User: What surface does this nanobody cover on its target, a DUF7683 domain-containing protein from Bacteroidota?

Target: METEVQRLISWFDKETDSLISEYNIEVLISLDELKTIFDPYPDDPLMYMVYDISPEIGVSLNKYFPFSFDFEKYSYQLDCFTAGT

Starting nanobody: QVQLVETGGGLVQTGGSLRLSCKASGRTSIIKTMGWFRQAPGKERDFVAKIDWRTGSTTYADSVKGRFTISRDNASNMVYLLMNNLKPEDTAVYYCAARVHILGDGLRPEYYNYWGQGTQVTVSS

Predicted structure:
């Protein structure tokens, strides 16, 4: 049985490393589209690990949905979690 | 990128209690699951408990259910294992472990990416 997952952007205060907020993007972009943007590691074909969002990746994500990045203040990650039933 | 340090091991009599602590440091934002495993002499490293870093959902090995409690403090990046009603068969080196992906059920050591050095727990008769 395949694990149901939800994908989201998480961002953290660069000075404190505190989690600021999350934005669920599961319905906004597909895994296949994410793979073209992030080029996942060969041993993580389903993107079950955390991936950093660089400014270049941020531009690519904005082709699919609007999102206001502030890379001066925050670090951003693509995260994946198990969606419980 | 993640370092784990266990503390709280020691010698305790049957029926006693201990609380193990695990401090996570480094890039802790990548952690998906924290777990405790144990290894008795001559045996494989066995699953004890795990906690989902995001939700706090817990899973326990059958042999420890009702006696052990895993908990977390994400603000301090701490994970705890409260062990009550200890038995001689609980004697082992206890390891804290971190998983940075969600592949598999997280009940086997090979799913975990980072490990502590271990802390000895000895339960005397």
């Amino acid at each position: 049985m395949e694990t149901e997952v939800q994908r989201l952007i998480s961002w953290f205060d660069k000075e404190t490393d505190s989690l600021i907020s999350e934005y669920n993007i599961e319905v906004l972009i597909s895994l296949d589209e994410l793979k073209t943007i992030f080029d996942p590691y060969p041993d993580d074909p389903l993107m079950y690990m955390v991936y950093d969002i660089s400014p270049e990746i941020g531009v690519s994500l904005n082709k699919y949905f609007p999102f206001s990045f502030d890379f001066e203040k925050y670090s951003y990650q693509l995260d994946c979690f198990t969606a419980g039933t | 990128q993640v370092q784990l340090v266990e503390t709280g091991g020691g010698l305790v009599q049957t029926g006693g209690s201990l609380r193990l602590s695990c401090k996570a440091s480094g890039r802790t934002s990548i952690i998906k699951t924290m777990g405790w495993f144990r290894q008795a002499p001559g045996k494989e490293r066995d699953f004890v408990a795990k906690i989902d870093w995001r939700t706090g959902s817990t899973t326990y090995a059958d042999s420890v259910k009702g006696r052990f409690t895993i908990s977390r403090d994400n603000a301090s990046n701490m994970v705890y294992l409260l062990m009550n009603n200890l038995k001689p068969e609980d004697t082992a080196v206890y390891y804290c472990a971190a998983r940075v992906h969600i592949l598999g059920d997280g009940l086997r050591p090979e799913y975990y990416n980072y490990w502590g050095q271990g802390t000895q727990v000895t339960v005397s008769s």

Expert: It covers several strands and neighboring loops, where acidic side chains lie among aromatic and aliphatic ones. All three of the binder's CDR loops reach this surface. The structures are computer models, and every effect on binding is predicted from them, not measured. Numbering runs sequentially along each chain, without an antibody scheme.

User: The first round combines R27H, S29L, I30E and I102V. What happens?

Expert: In CDR1, Arg27 pairs with target Asp52 and hydrogen-bonds to Gln77, Ser29 meets target Phe12 and Gln77, and Ile30 rests on target Val50. In CDR3, Ile102 nestles among target Val5, Tyr48, Cys80 and Phe81. The combination is predicted to weaken binding greatly. No reliable pose emerges, so new contacts are unknown.

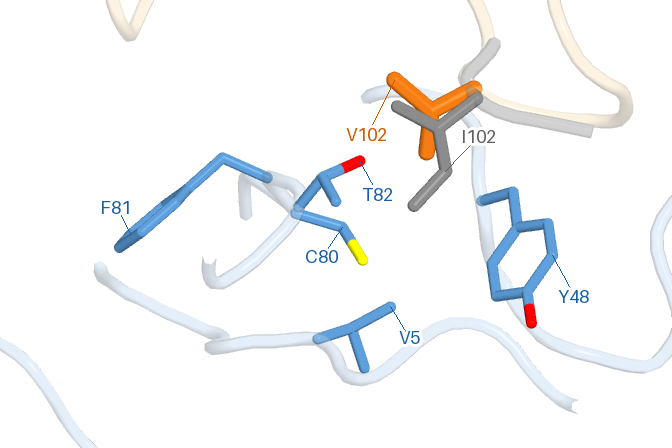
I102V is overlaid on the starting pose near target Val5, Tyr48 and Phe81, with the old side chain gray, the new orange and target residues blue. Here and below, any dashes link polar atoms that lie close in one sampled model; the text follows the consensus of the predictions, so the two can differ.

User: What about R27K, I30T, I102V and L103I?

Expert: Three positions recur, joined by CDR3's Leu103, which leans on target Tyr48. Predicted affinity is much lower, and the binder's placement is uncertain. Keeping a charge or a similar size may not preserve the fit.

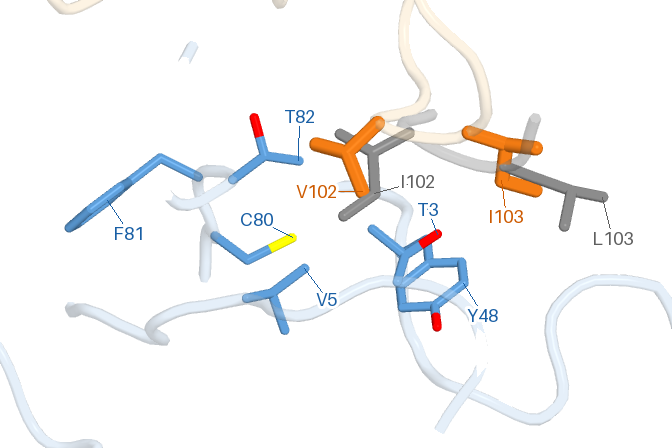
I102V and L103I appear beside target Val5, Tyr48 and Phe81.

User: And R27G, I30L, R54H and L103P?

Expert: The new position is Arg54 in CDR2, which forms a salt bridge with target Glu22 and lies against Phe81. The set is computed to be strongly unfavorable, with no dependable pose. Removing arginines that face acidic residues is one plausible cause.

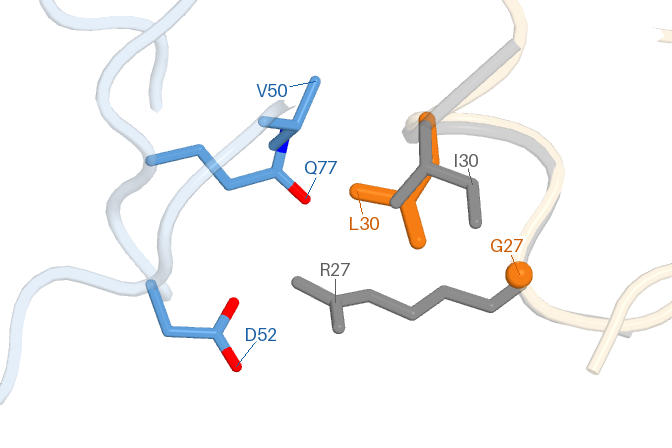
I30L and R27G are overlaid on the starting pose near target Val50, Asp52 and Gln77.

User: How do R27E, S29T, I30V and K32R fare?

Expert: All sit in CDR1, where Lys32 pairs with target Asp79 and hydrogen-bonds to the Cys80 backbone. They are predicted to weaken binding sharply. The geometry is unresolved, though glutamate at binder position 27 might repel target Asp52.

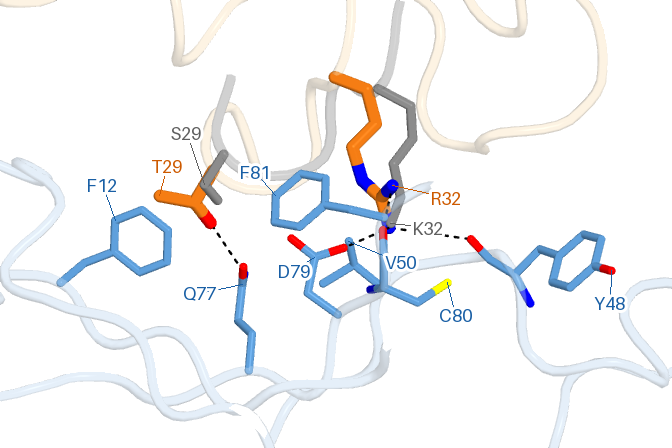
K32R and S29T are shown with target Phe12, Gln77 and Asp79.

User: What follows from K32E, R54D, V100N and L103Y?

Expert: These replace the partners of target Asp79, Glu22 and Tyr48, plus CDR3's Val100, which only grazes target Tyr48, Met49 and Val50. Predicted affinity is far lower, without a settled pose. The charge reversals probably set acid against acid.

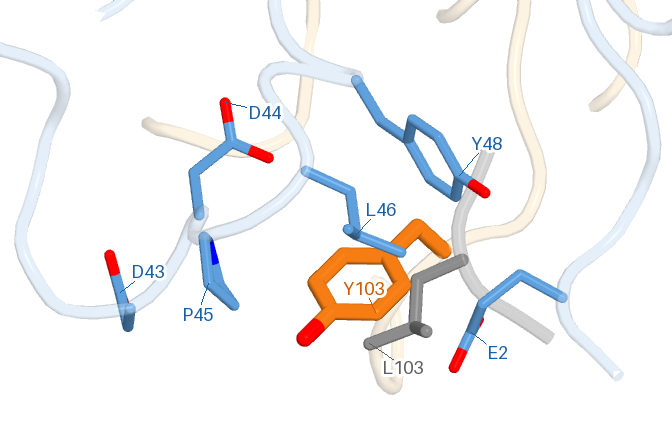
L103Y is drawn near target Asp43, Asp44 and Tyr48.

User: What does K32R do alone?

Expert: It keeps the positive charge facing target Asp79 and the Cys80 backbone. The swap is computed to be highly unfavorable, and no trustworthy pose results. Charge alone seems insufficient: arginine's broad guanidinium group may not fit where lysine's compact amine does.

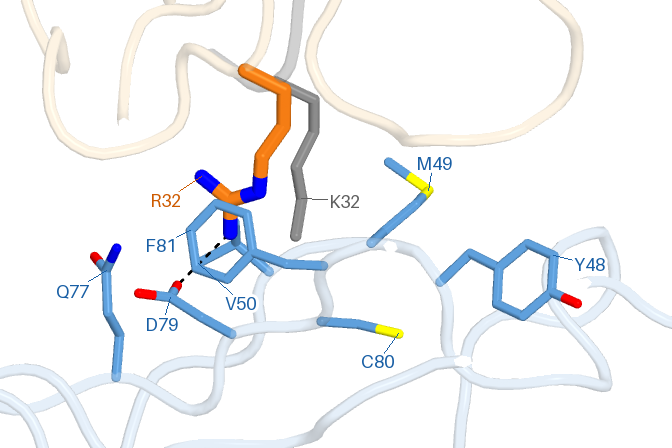
K32R appears with target Tyr48, Asp79 and Cys80.

User: Suppose the mutations are R27F, I30Y, R54K and L103A?

Expert: The original residues contact target Asp52, Val50, Glu22 and Tyr48, respectively. Predicted affinity is lower, though the drop is less severe than in earlier rounds. No clear pose explains the difference, although binder Lys54 would retain a positive charge.

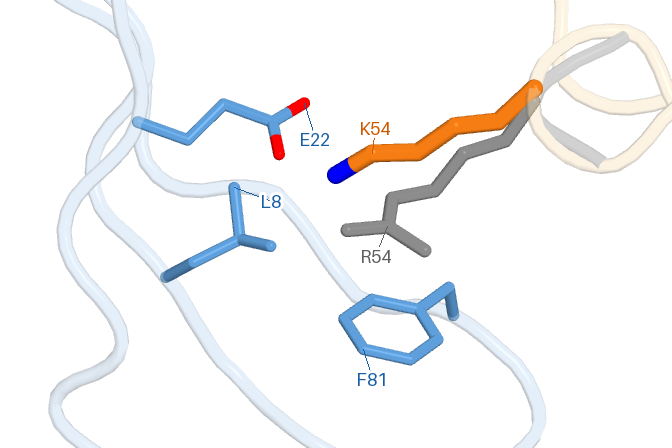
R54K is overlaid on the starting pose beside target Leu8, Glu22 and Phe81.

User: And I102V by itself?

Expert: This trims one carbon from the side chain touching target Val5, Tyr48, Cys80 and Phe81. Predicted affinity is essentially unchanged, so the starting design remains the current lead. Valine keeps target Tyr48 and Cys80 but trades Val5 and Phe81 for Thr82. Backbone hydrogen bonds appear from binder Val102 to target Tyr48 and from binder Ser29 to target Gln77, perhaps offsetting the lost packing.

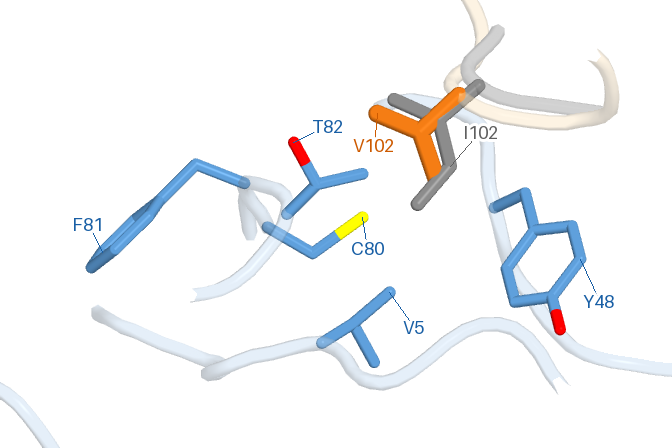
I102V is shown among target Tyr48, Cys80 and Thr82.

User: How about K32Q, W53L, L103I and L107I?

Expert: Binder Lys32 and Leu103 engage target Asp79 and Tyr48, while Trp53 in CDR2 and Leu107 in CDR3 have no lasting contact. This round is predicted to weaken binding substantially. The pose is indeterminate, but neutral glutamine cannot replace lysine's salt bridge, which may contribute.

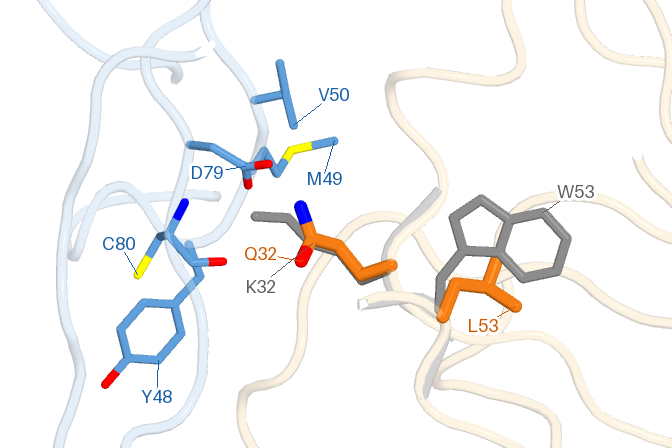
K32Q and W53L are overlaid on the starting pose near target Tyr48, Asp79 and Cys80.

User: What comes of S29L, I30V, I102L and L103R?

Expert: These positions cover target Phe12, Val50 and the patch around Tyr48. The result is computed to be very unfavorable, with no convincing placement. Reshaping several packing side chains together may spoil their fit.

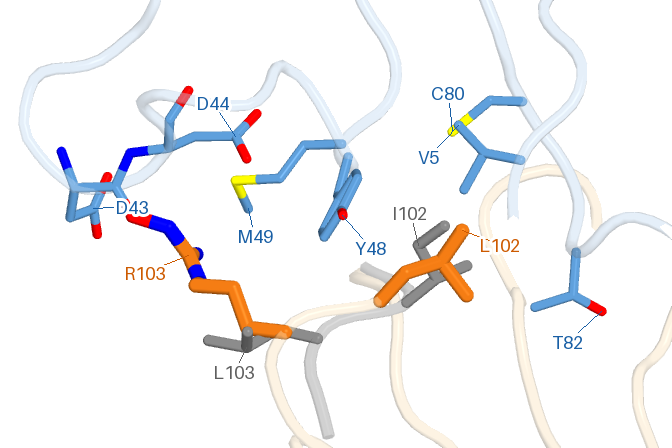
I102L and L103R appear near target Asp44, Tyr48 and Cys80.

User: What does R54S do on its own?

Expert: It shortens the CDR2 side chain that reaches target Glu22 and Phe81. Predicted affinity is much lower. No firm pose emerges, but serine presumably lacks both the charge for the acid and the length to cover the ring.

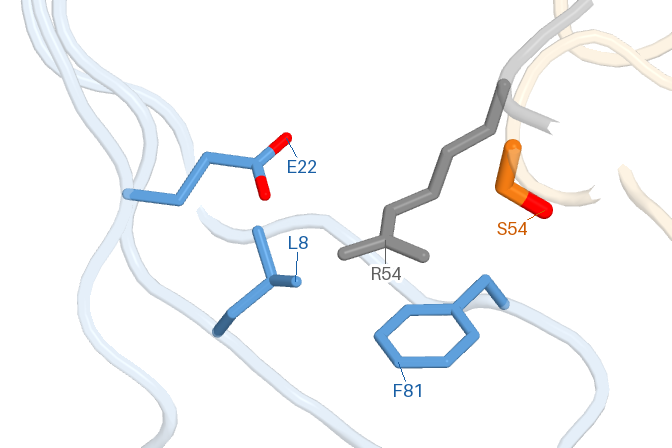
R54S is overlaid on the starting pose with target Leu8, Glu22 and Phe81.

User: And R27I with K32R?

Expert: The old CDR1 residues form salt bridges with target Asp52 and Asp79. The pair is predicted to weaken binding greatly, leaving the pose uncertain. K32R could account for that alone, so this says little about R27I.

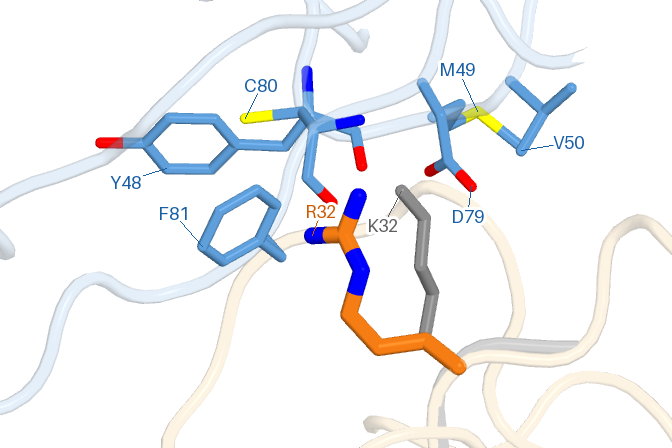
K32R is overlaid on the starting pose beside target Asp79 and Cys80.

User: What happens with I102A?

Expert: Only a methyl group remains where isoleucine meets target Val5, Tyr48, Cys80 and Phe81. This is computed to be strongly unfavorable, and contacts cannot be assigned. Since valine is tolerated, the patch probably needs a minimum of hydrophobic bulk that alanine lacks.

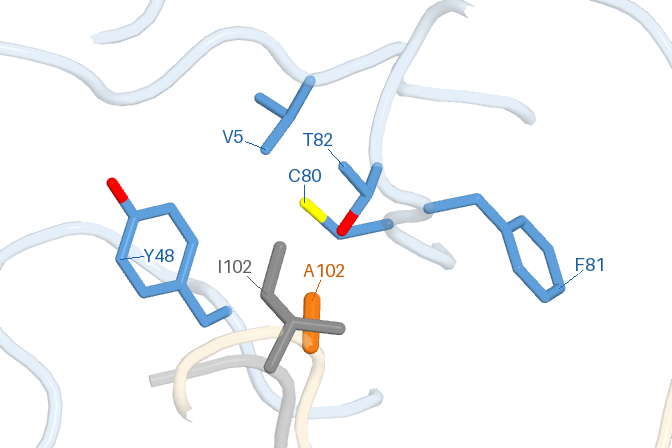
I102A is drawn with target Val5, Tyr48 and Phe81.

User: How do S29A, I30L, I102V and L103F compare?

Expert: Binder Ser29 hydrogen-bonds to target Gln77, and the others lie against target Val50 and the Tyr48 patch. Predicted affinity is far lower, with no reliable pose. I102V is neutral alone, which points toward the other mutations or their combination.

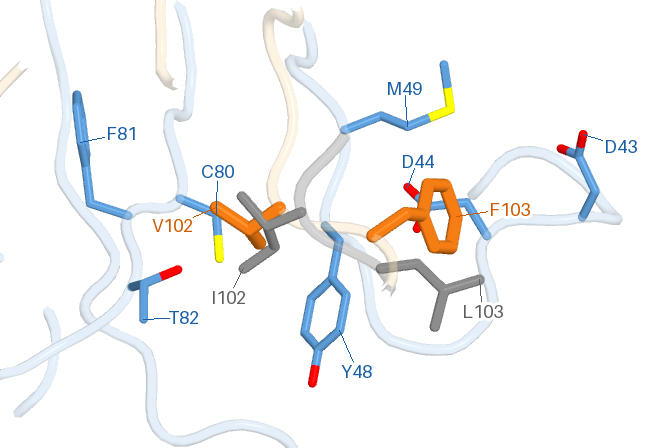
I102V and L103F are shown near target Tyr48, Met49 and Cys80.

User: What about T55R and H101R?

Expert: Thr55 in CDR2 has no persistent contact, and His101 in CDR3 rests on target Tyr48. Together the mutations are predicted to strengthen binding greatly, and this design becomes the current lead.

Binder Arg55 pairs with target Glu22 and touches Phe81 and Thr85. Binder Arg101 forms salt bridges with target Asp43 and Asp44, hydrogen-bonds to the Asp43 backbone, and lies along Tyr48 and Met49. Binder Arg54 also gains target Ser10 and Leu19, while binder Ser29 adds a backbone hydrogen bond to target Gln77. Arginine likely suits both sites because its long stem covers nonpolar surface while its tip reaches an acid, but neither mutation is tested separately.

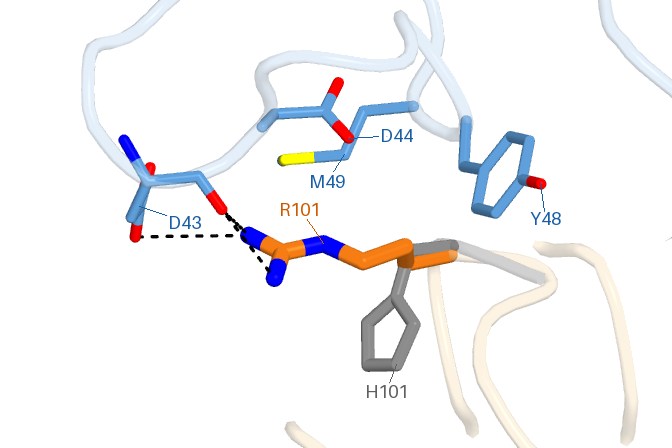
H101R appears with target Asp43, Asp44, Tyr48 and Met49.

User: On that background, what do S29R, D52L, L103G and N113D do?

Expert: Binder Ser29 contacts target Phe12 and Gln77, and the binder's own Asp52, in CDR2, just brushes target Thr85. In CDR3, Leu103 leans on target Tyr48 and Asn113 has no regular partner. Predicted affinity is higher, so all four join the current lead.

Binder Arg29 adds a salt bridge to target Asp17, keeping the Phe12 contact and the backbone bond to Gln77. Binder Leu52 settles against target Thr85, and binder Ile102 reaches target Thr82. The binder's Gly103 scarcely meets target Tyr48, and its Asp113 stays unengaged. Binder Arg27 loses target Gln77, and binder Arg101 loses target Asp44. The new charge pair and packing may outweigh these losses, though individual contributions are unknown.

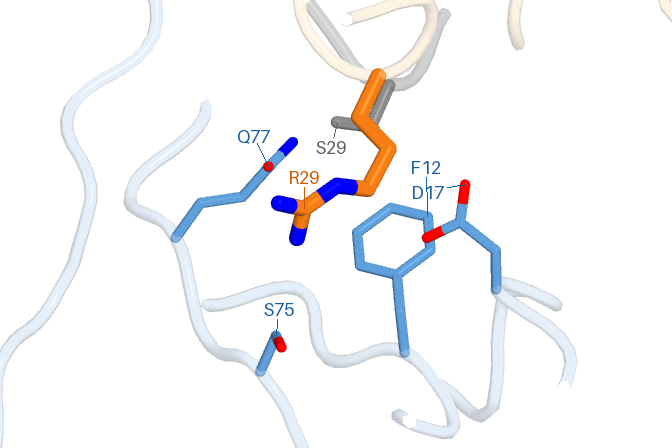
S29R is shown beside target Phe12, Asp17 and Gln77.

User: And M34I?

Expert: Met34 in CDR1 makes no sustained contact with the target. The mutation is computed to be favorable and is carried into the current lead. Isoleucine makes none either, so contacts do not explain the gain; it might support the loop from within.

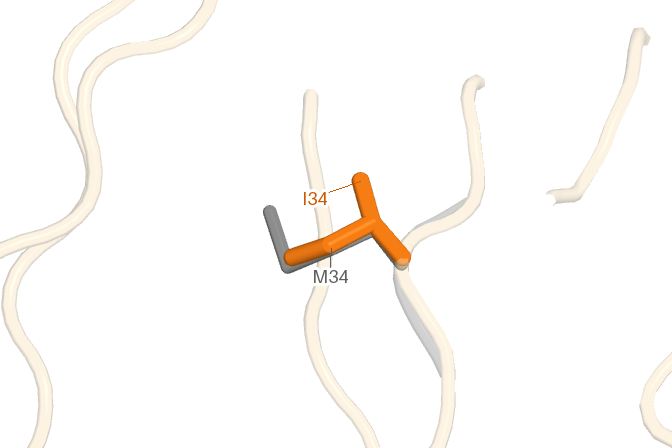
M34I is shown with no target residue close enough to draw.

User: What is the effect of R27Q and R101W?

Expert: Binder Arg27 pairs with target Asp52, while binder Arg101 holds target Asp43, Tyr48 and Met49. Replacing both is predicted to weaken binding sharply. Glutamine finds no steady partner, tryptophan retains only target Tyr48, and binder Ile102 loses a backbone hydrogen bond with that tyrosine. Aromatic packing apparently cannot make up for the missing salt bridges, though the cost cannot be divided between the positions.

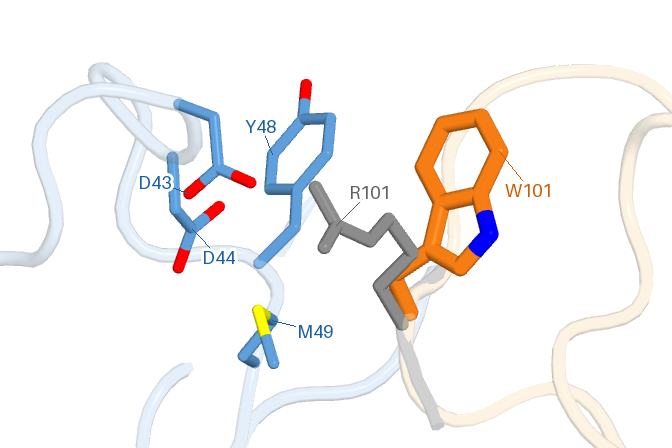
R101W is drawn near target Asp43, Tyr48 and Met49.

User: How about R29Y, I30N, V100S and R101S?

Expert: The binder's arginines pair with target Asp17 and Asp43, its Ile30 covers target Val50, and its Val100 skims the same loop. Predicted affinity is far lower than the current lead's, with no dependable pose. Losing positive charge and hydrophobic packing together is a likely cause.

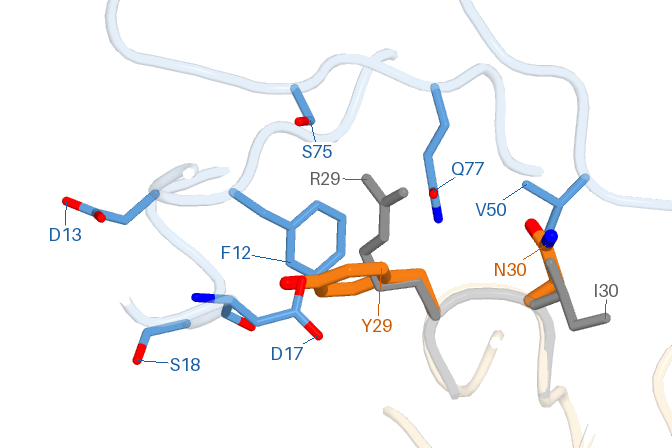
R29Y and I30N are overlaid on the current lead's pose near target Phe12, Asp17 and Val50.

User: Which design comes out best overall?

Expert: The one carrying S29R, M34I, D52L, T55R, H101R, L103G and N113D. Its predicted affinity is much higher than the starting design's, and its interface is modelled with confidence.

Final nanobody: QVQLVETGGGLVQTGGSLRLSCKASGRTRIIKTIGWFRQAPGKERDFVAKILWRRGSTTYADSVKGRFTISRDNASNMVYLLMNNLKPEDTAVYYCAARVRIGGDGLRPEYYDYWGQGTQVTVSS

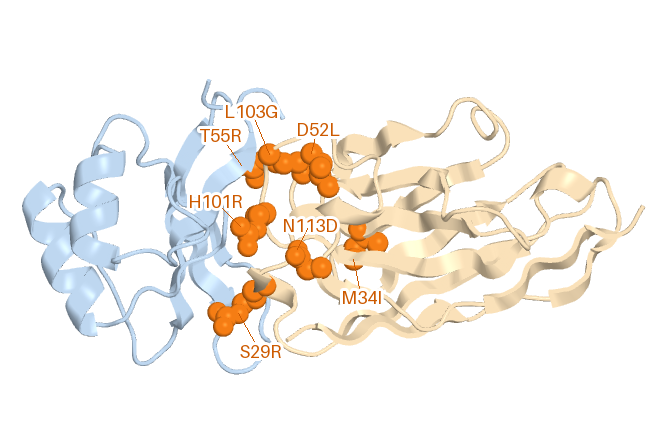
The whole final complex shows the target in pale blue, the binder in pale orange and the mutated side chains as orange spheres.

User: So what does this target want from a binder?

Expert: The predictions favor positive side chains that reach its acids, alongside well-fitted hydrophobic packing. Single mutations give the clearest evidence: lysine at binder position 32 for target Asp79, arginine at 54 for target Glu22 and Phe81, and isoleucine or valine at 102 for target Tyr48 and Cys80. In the final model, binder Arg54 also pairs with target Asp79.

Combined mutations support arginines at binder positions 29, 55 and 101, facing target Asp17, Glu22 and Asp43. The binder's Arg27, Ile30 and Leu52 meet target Asp52, Val50 and Thr85, though none is tested alone. Binder Ile34 is favored without a direct contact.

The predictions argue against shrinking binder position 102 to alanine, removing or reversing the charges that face the target's acids, and treating arginine as interchangeable with lysine at binder position 32.